Nanobody substitutions against a DUF1840 domain-containing protein

An arginine on a helix, with two threonines and a proline close by, is the most distinctive residue of this site on a DUF1840 domain-containing protein from Pseudomonadota. Around it lie an acidic loop and strands bearing leucine and phenylalanine side chains. The binder is a nanobody (VHH).

Target sequence: MLVTFKCKACGNVLMFGDVARQMLSMMGHCENIPGALEAEEVPDALANLKAAAQKIHQDEQAMKNQGDNQQPETEVDDVGSLDYEPVVSLHTRATPLIEMLEIAARENCYVMWQEG

Starting nanobody: QVQLVETGGGLVQPGGSLRLSCTASGFTISKYNMYWVRQAPGKGLEWLSGIGGKGGRTSYARSVKGRFTISRDNAKNTLYLQMNSLQPDDTAVYFCVKEEVDEGRDYFRMYWGQGTQVTVSS

Predicted starting complex, target first:
């Protein structure tokens, strides 16, 4: 499933549905699709997403320093799934949505998302 | 400059076949995940298939599994979608998509072609 995030102030951001649900959780929002953030909700969602993405990044760095590798970071292939989901760090996948939320907060715009 | 150009669309009768091509320039397709996505009239975007950059592993949406085949020709830097047993609800604009990731730069983007129209009608 593809999910589209939309904001009037910038271009759309597309994600696979499982990644999109993880982003919504990291923002502190329910994982329902479709959904929206009112303009007033955007700054808190942005702060939550940034903090969660940074924590994930730090946890992954700690795992590498201990010599554990729970997920291949450079694995970009997916097999056996209906939705293609390459293994890419969640902090990296969050970047386009973080940029959208930064613009939306600055422009005082709502953000919405929907399937497709 | 990353560019993706889809070709091979057209009008086909139900049960027919088409092969779509996506010629890439500005990057090497075998290093990146590549996808096919479609948009039917008045509908949202639907992911169809992907092929992995490293191992070339493939994945398919249930709606097209067994009918569509993704492949690539690295020497021609070209991605393909072989579409068999086409039905009227396969009518859509078909897009080639490149996923770009640079973990060291916190960089993630998707690049899209202009799309090619496929129409399945008797």
């Amino acid at each position: 499933m593809l999910v589209t995030f939309k904001c009037k102030a910038c271009g759309n951001v597309l994600m696979f549905g499982d990644v999109a649900r993880q982003m919504l959780s990291m923002m502190g929002h329910c994982e329902n699709i479709p959904g929206a953030l009112e303009a007033e909700e955007v700054p808190d969602a942005l702060a939550n997403l940034k903090a969660a993405a940074q924590k994930i990044h730090q946890d992954e760095q700690a795992m590498k320093n201990q010599g554990d590798n729970q997920q291949p970071e450079t694995e970009v292939d997916d097999v056996g799934s209906l939705d293609y989901e390459p293994v890419v760090s969640l902090h990296t996948r969050a970047t386009p949505l973080i940029e959208m939320l930064e613009i939306a907060a600055r422009e005082n715009c709502y953000v919405m998302w929907q399937e497709g | 400059q990353v560019q993706l150009v889809e070709t091979g669309g057209g009008l086909v009768q139900p049960g027919g076949s088409l092969r779509l091509s996506c010629t890439a320039s500005g990057f090497t397709i075998s290093k990146y995940n590549m996808y096919w996505v479609r948009q039917a009239p008045g509908k949202g975007l639907e992911w169809l298939s992907g092929i992995g950059g490293k191992g070339g592993r493939t994945s398919y949406a249930r709606s097209v599994k067994g009918r569509f085949t993704i492949s690539r020709d690295n020497a021609k830097n070209t991605l393909y979608l072989q579409m068999n047993s086409l039905q009227p609800d396969d009518t859509a604009v078909y897009f080639c998509v490149k996923e770009e990731v640079d973990e060291g730069r916190d960089y993630f983007r998707m690049y899209w072609g202009q799309g090619t129209q496929v129409t399945v009608s008797s």

All structures and effects described here come from a computational model, and none has been checked by experiment. Numbering runs sequentially along each chain, with no antibody scheme. A script picks the substitutions, always in the binder, and each round is compared with the reference, meaning the best design so far.

1. F108→Y adds a hydroxyl to an aromatic ring in CDR3. The starting design has no reliable placement on the target, so the contacts of F108 are unknown. Predicted affinity is higher, and the variant becomes the reference. Y108 lies against target V88 and P96 and hydrogen bonds to target R93. Tyrosine probably suits this spot because it can cover nonpolar surface while offering a polar group to its surroundings.

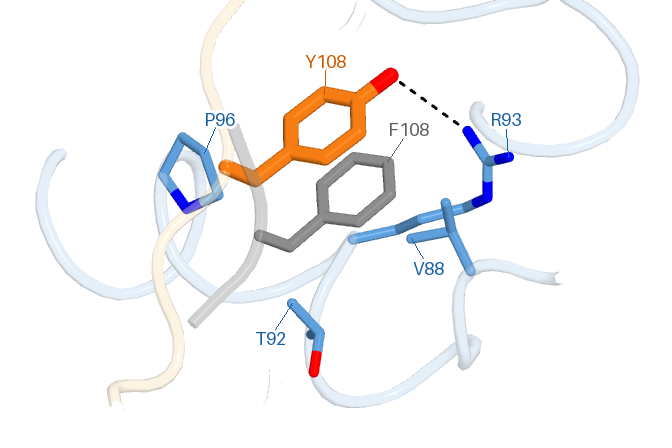
F108→Y, with the old side chain in gray, the new one in orange, and target V88, T92, R93 and P96 in blue. The close-ups each come from a single predicted structure, whose polar contacts are dashed; the discussion ignores those that don't recur across predictions.

2. E103→G removes a CDR3 side chain that hydrogen bonds to target S89 and T92 and rests against the latter. This is computed to be strongly unfavorable, so E103 stays. The nanobody no longer has a well-defined position on the target. Lost polar contacts and a floppier loop could both contribute.

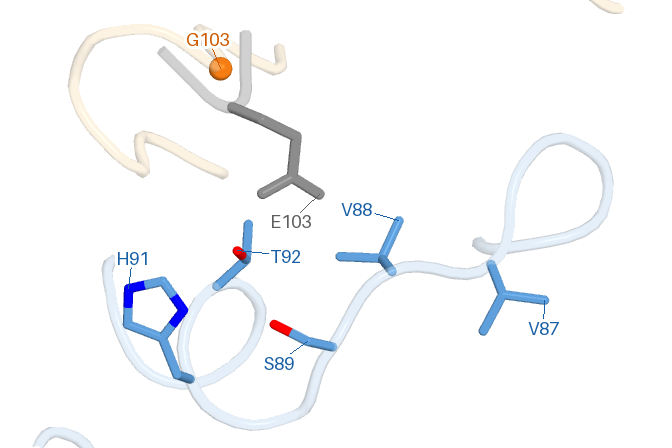
E103→G beside target V88, S89, H91 and T92.

3. G52→S puts a small side chain on a CDR2 glycine that grazes target Y84 and E85. Predicted affinity is lower, and the reference is unchanged. The modelled complex is too uncertain to read contacts from. There may be little room here, or the backbone may need a shape that glycine adopts most easily.

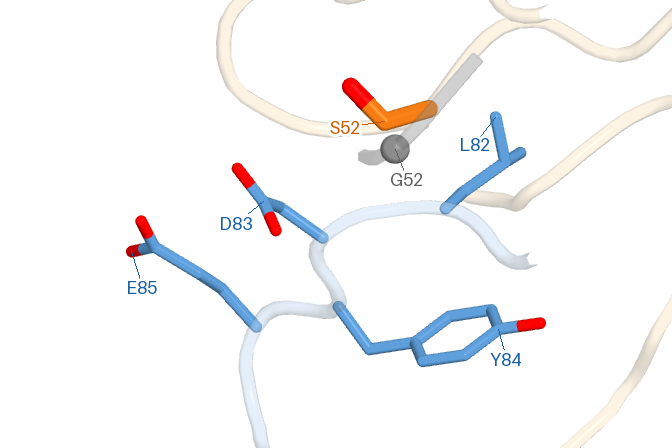
G52→S near target L82, D83, Y84 and E85.

4. N33→D turns an amide into an acid in CDR1, where N33 leans on target Y84 and hydrogen bonds to the backbone of target P86. Predicted affinity is much lower, and the substitution is dropped. No dependable binding mode remains. Aspartate cannot donate a hydrogen bond to a backbone carbonyl, and it brings negative charge toward an acidic loop, either of which could explain the loss.

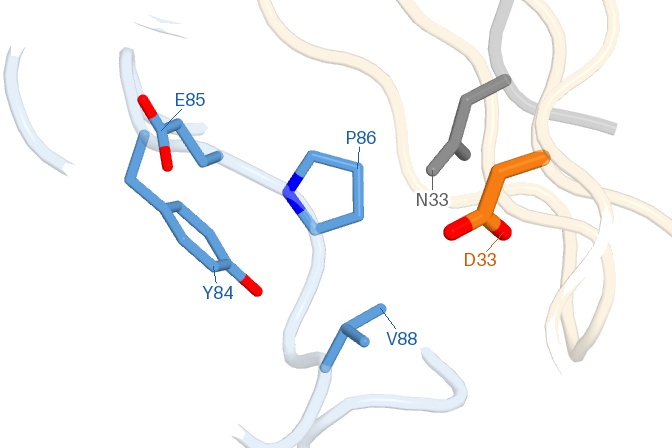
N33→D with target Y84, E85, P86 and V88.

5. Y35→W enlarges a CDR1 aromatic that sits against target F16 and Y84. The change is computed to be favorable and is carried forward. W35 keeps the contact with F16 but not with Y84. Elsewhere, binder E103 gains contact with target V88, and binder K54 loses a backbone hydrogen bond with target E85. The broader ring plausibly covers F16 better.

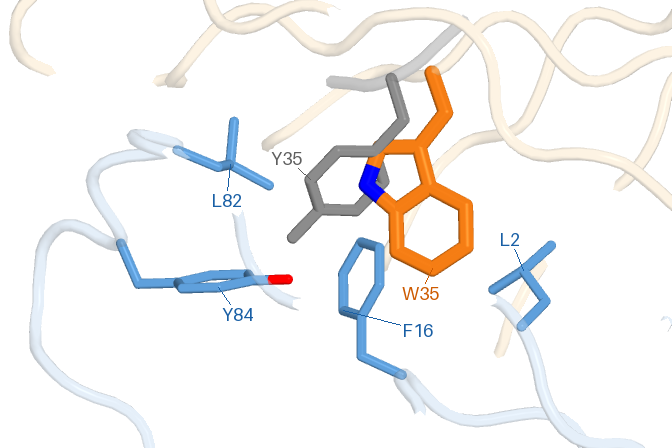
Y35→W among target L2, F16, L82 and Y84.

6. K54→Y, R57→N, V101→Y and E103→L come together. In CDR2, K54 contacts target E85 and R57 forms a salt bridge with target D83. In CDR3, V101 and E103 both meet target V88, and E103 hydrogen bonds to target S89 and T92. Predicted affinity is far lower, and none is kept. The variant cannot be placed with confidence. Removing a salt bridge and hydrogen bonds at once is a likely cause, though no single substitution can be blamed.

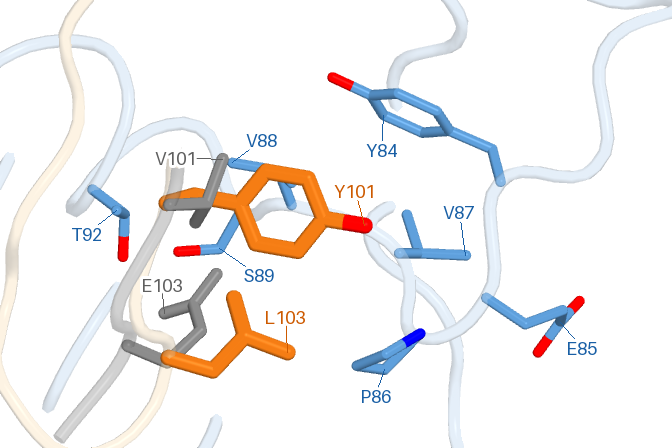
E103→L and V101→Y with the target stretch from Y84 to S89, plus T92.

7. This round combines G50→E, I51→Q, E103→R and D106→Y. G50 and I51 in CDR2 brush target L82, while E103 engages target V88, S89 and T92. D106 in CDR3 hydrogen bonds to target H91 and, through its own backbone, to target T95. The set is computed to be highly unfavorable and is discarded. With no trustworthy structure to inspect, two explanations stay open: disrupted CDR3 hydrogen bonds, and polar groups pushed toward a leucine.

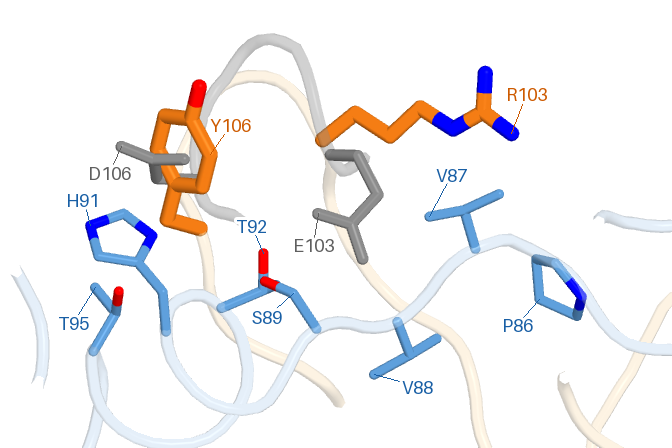
E103→R and D106→Y near target V88, S89, H91, T92 and T95.

8. Y108→M swaps a ring for a flexible chain at the position covering target V88, T92, R93 and P96. Predicted affinity comes out much lower, so the tyrosine remains. The prediction settles on no clear arrangement of the two proteins. Hydrophobicity alone seems insufficient here, perhaps because methionine lacks a broad, rigid face.

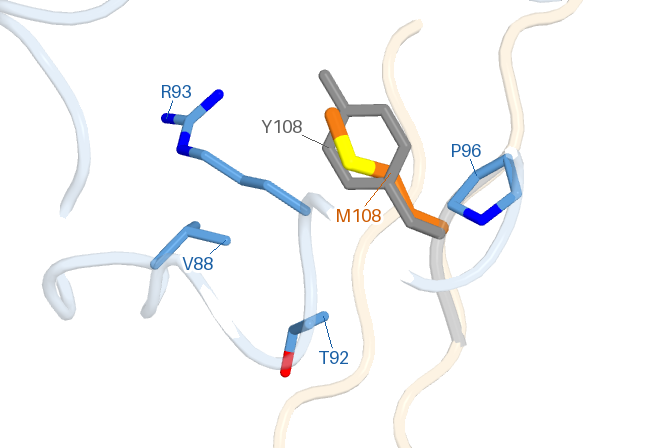
Y108→M with target V88, T92, R93 and P96.

9. E103→K reverses the charge of the residue that contacts target V88 and hydrogen bonds to target S89 and T92. The reversal is computed to be unfavorable, and the reference stands. K103 finds no consistent partner on the target. A lysine side chain cannot accept hydrogen bonds as glutamate does, which may be why it fails to take over.

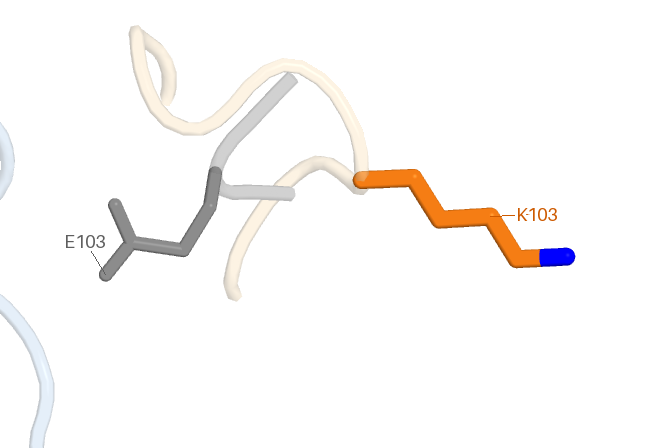
E103→K, with the old binder laid onto the new pose and no target residue close enough to draw.

10. G50→A, G52→A, K54→Y and T58→G all fall in CDR2. Both glycines lightly touch target L82, G52 also grazes target D83, K54 rests on target E85, and T58 has no regular contact. Predicted affinity is lower, and the set is left behind. The nanobody shifts on the target: A50, A52 and Y54 make no lasting contact, and G58 just reaches target D78. Added bulk at the glycines might cause the shift, but the substitutions are not separated.

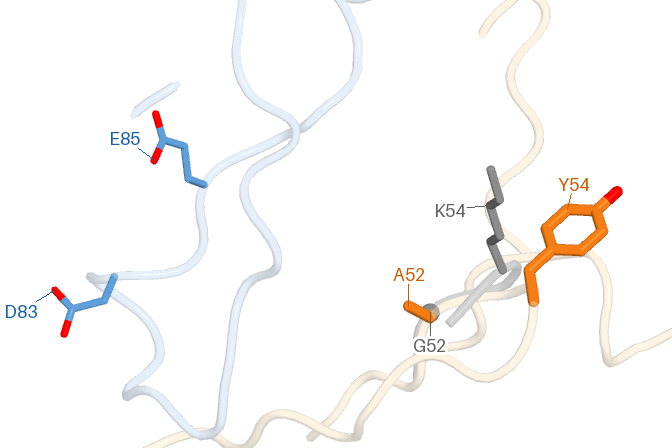
K54→Y and G52→A beside target D83 and E85.

11. G50→P replaces the glycine at the edge of target L82 with the most constrained residue. It is computed to be very unfavorable, and G50 is retained. No credible docked position emerges. Since the original contact is so light, the cause may lie within the nanobody, where proline would restrict the backbone and remove an amide hydrogen.

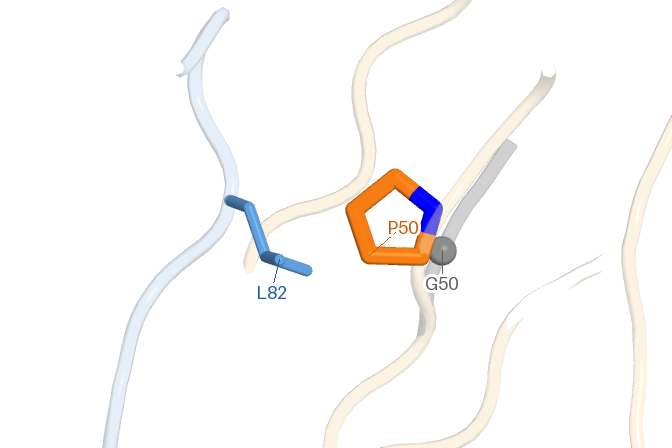
G50→P near target L82, with the variant laid onto the earlier design's pose.

12. M110→L changes a CDR3 residue nestled against target L14. Predicted affinity is higher, and L110 joins the reference. The leucine meets the same L14, so the contacts alone do not explain the gain. A less flexible side chain may fit this nonpolar spot at a smaller cost in ordering.

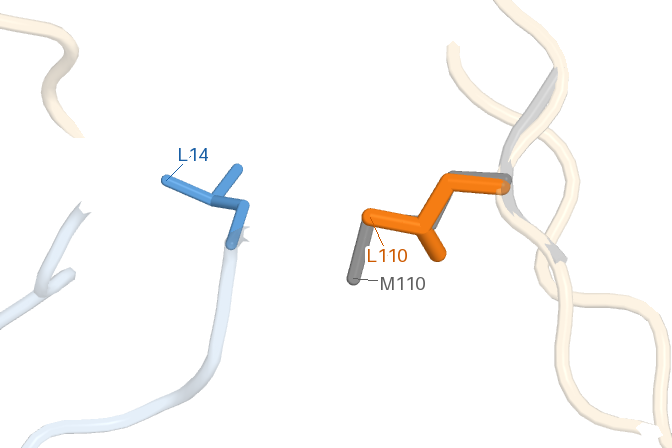
M110→L next to target L14.

13. K54→R, Y107→L, Y108→V and L110→I are made at once. K54 has a salt bridge with target E85, Y107 in CDR3 skims target T92, Y108 covers target V88, T92, R93 and P96, and L110 meets target L14. The result is a far lower predicted affinity, and the reference holds. V108 reaches only T92 and R93, while R54, L107 and I110 make marginal contacts. Binder L45 moves from target L14 to target G116, and binder E103 loses a hydrogen bond to target S89. Thinner packing on both helix and strand is the likely shared cause.

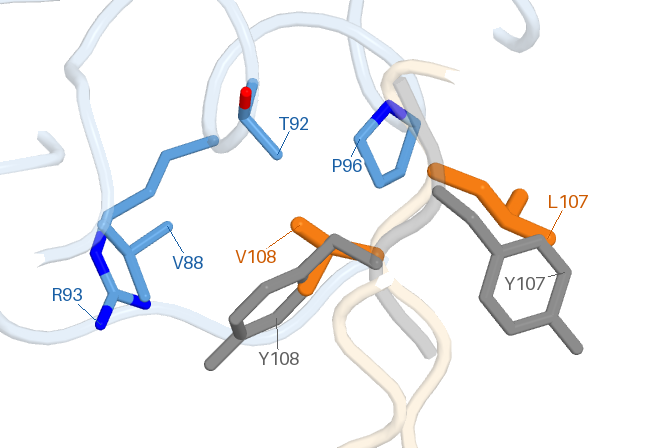
Y108→V and Y107→L with target V88, T92, R93 and P96.

14. G55→R adds a long, positive side chain at a CDR2 position with no persistent target contact. Predicted affinity is essentially unchanged, so the reference keeps its glycine. R55 does lie against target E85 and forms a salt bridge with it. Such a pair may earn little once the costs of shedding water and ordering the arginine are paid.

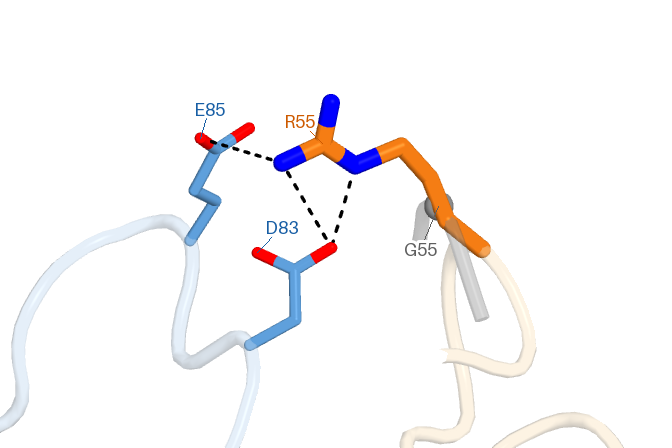
G55→R with target D83 and E85.

15. K31→D in CDR1, K54→R and G55→R in CDR2, and E100→S in CDR3 are tried together. Of the old residues, only K54 steadily engages the target, through its salt bridge with E85. The combination is computed to be favorable, and all four enter the reference. D31 and S100 have no stable target contact, and the arginines only graze the acidic loop. Binder V101 and D106 gain contact with target T92, D106 with a hydrogen bond, while binder E103 loses its hydrogen bonds to target S89 and T92. The benefit may come from CDR3 settling differently, but it cannot be assigned to one substitution. Those E103 bonds are evidently dispensable in this setting.

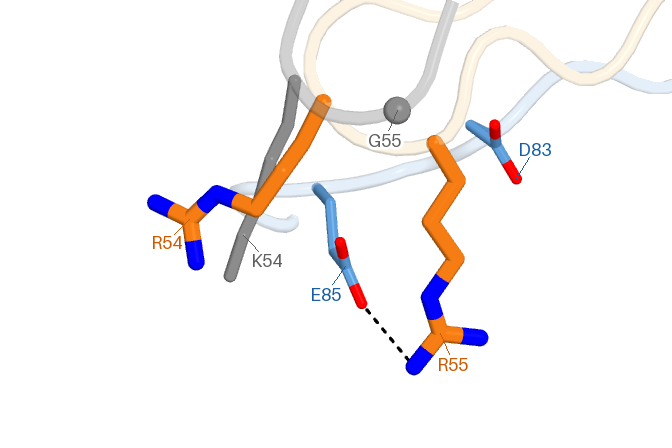
G55→R and K54→R near target D83 and E85.

16. Y108→F takes the hydroxyl off the residue that now covers target V88, T92, R93 and P96 and hydrogen bonds through its backbone to target T95. Predicted affinity is lower, and Y108 is kept. F108 retains V88, T92 and R93 but loses P96 and the bond to T95. This agrees with round 1 and suggests that the hydroxyl helps seat the whole residue against the helix.

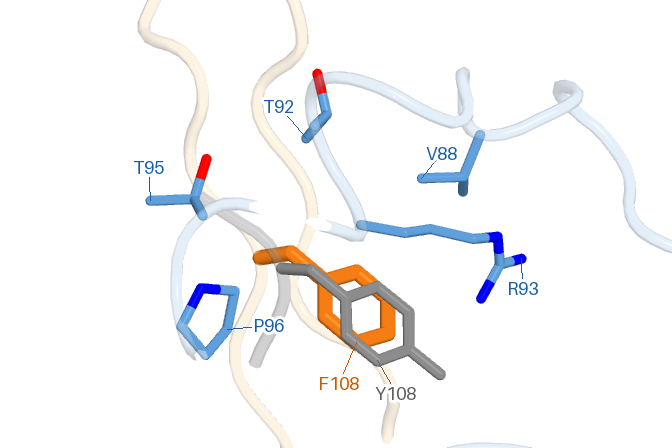
Y108→F beside target V88, T92, R93, T95 and P96.

17. I51→Y, V101→N, D106→H and Y107→D make up this round. I51 brushes target L82, V101 sits on target V88 and T92, and D106 hydrogen bonds to target H91 and T92. Y107 now lies across target T95, P96 and E99, with a hydrogen bond to that glutamate. The group is computed to be strongly unfavorable and is not adopted. Y51 has no steady partner, N101 meets target Y84 and V88, H106 bonds to target H91 and T95, and D107 only skims target T92. Binder E103 regains its hydrogen bonds, while binder Y108 loses its bond to T95. Trading the Y107 ring for an acid near target E99 is a plausible cause, though it is not tested alone.

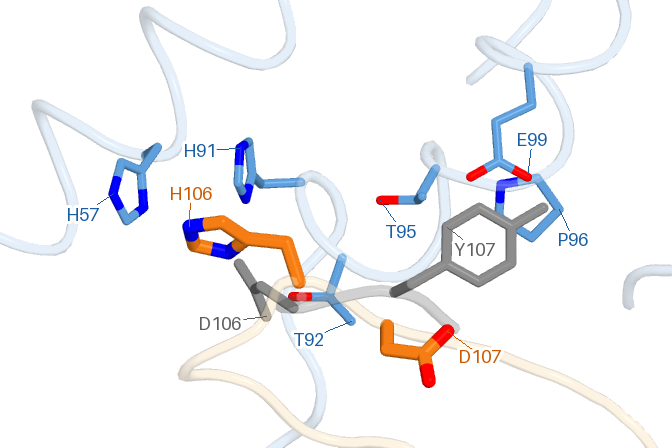
D106→H and Y107→D with target H91, T92, T95, P96 and E99.

18. Y108→H places a smaller, more polar ring where tyrosine contacts target V88, T92, R93, T95 and P96. Predicted affinity is much lower, leaving the reference as it is. H108 holds on to T92, R93 and P96 but loses V88 and the bond to T95. Binder V101 and D106 also let go of target T92, and new polar contacts, including a salt bridge from binder R109 to target E99, do not compensate. Histidine probably offers too little nonpolar surface.

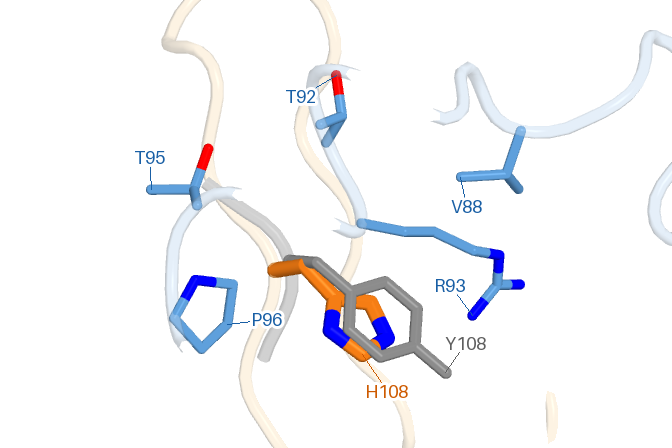
Y108→H with target V88, T92, R93, T95 and P96.

The best design overall is the reference from round 15, which carries K31→D, Y35→W, K54→R, G55→R, E100→S, F108→Y and M110→L. Its predicted affinity is far higher than that of the starting nanobody, and its interface is modelled with confidence.

Final nanobody: QVQLVETGGGLVQPGGSLRLSCTASGFTISDYNMWWVRQAPGKGLEWLSGIGGRRGRTSYARSVKGRFTISRDNAKNTLYLQMNSLQPDDTAVYFCVKESVDEGRDYYRLYWGQGTQVTVSS

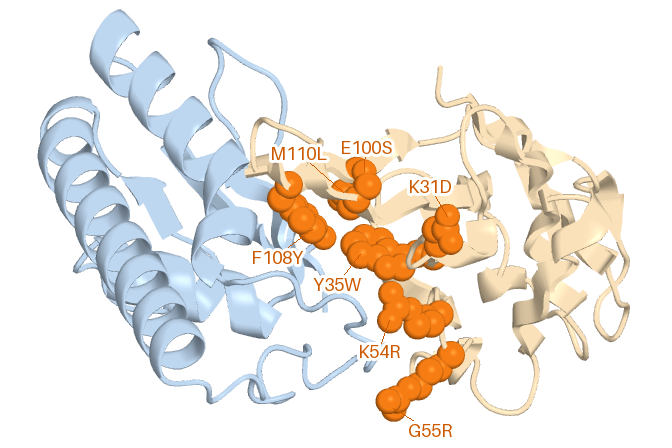
The whole final complex, with the target in pale blue, the binder in pale orange, and side chains that differ from the start as orange spheres.

The predictions favor a binder that covers both the target's helix and its nonpolar strands. At the helix, the clearest preference is for tyrosine at binder position 108, where phenylalanine does worse and methionine and histidine do far worse. Around it, binder Y107 lies on target T95, P96 and E99, binder V101 meets target V88 and T92, binder D106 hydrogen bonds to target H91 and T92, and the binder's own E99 pairs with target R93. These neighbors are never varied singly, so their roles are less certain.

On the strands, the predictions favor tryptophan at binder position 35 against target F16, and leucine at 110 against target L14. Hydrophobic framework residues complete this surface, with binder V37 and W47 on target L2, and binder L45 and W112 on target L14. Facing the acidic loop, they prefer asparagine to aspartate at binder position 33, which ends up hydrogen bonded to the backbone of target D83.

The changes to avoid, on these predictions, are glycine or lysine in place of binder E103, proline at G50, serine at G52, and sets of substitutions that strip aromatic rings from CDR3. An extra salt bridge to target E85 brings no computed gain by itself, so close packing on the helix and strands appears to deserve priority.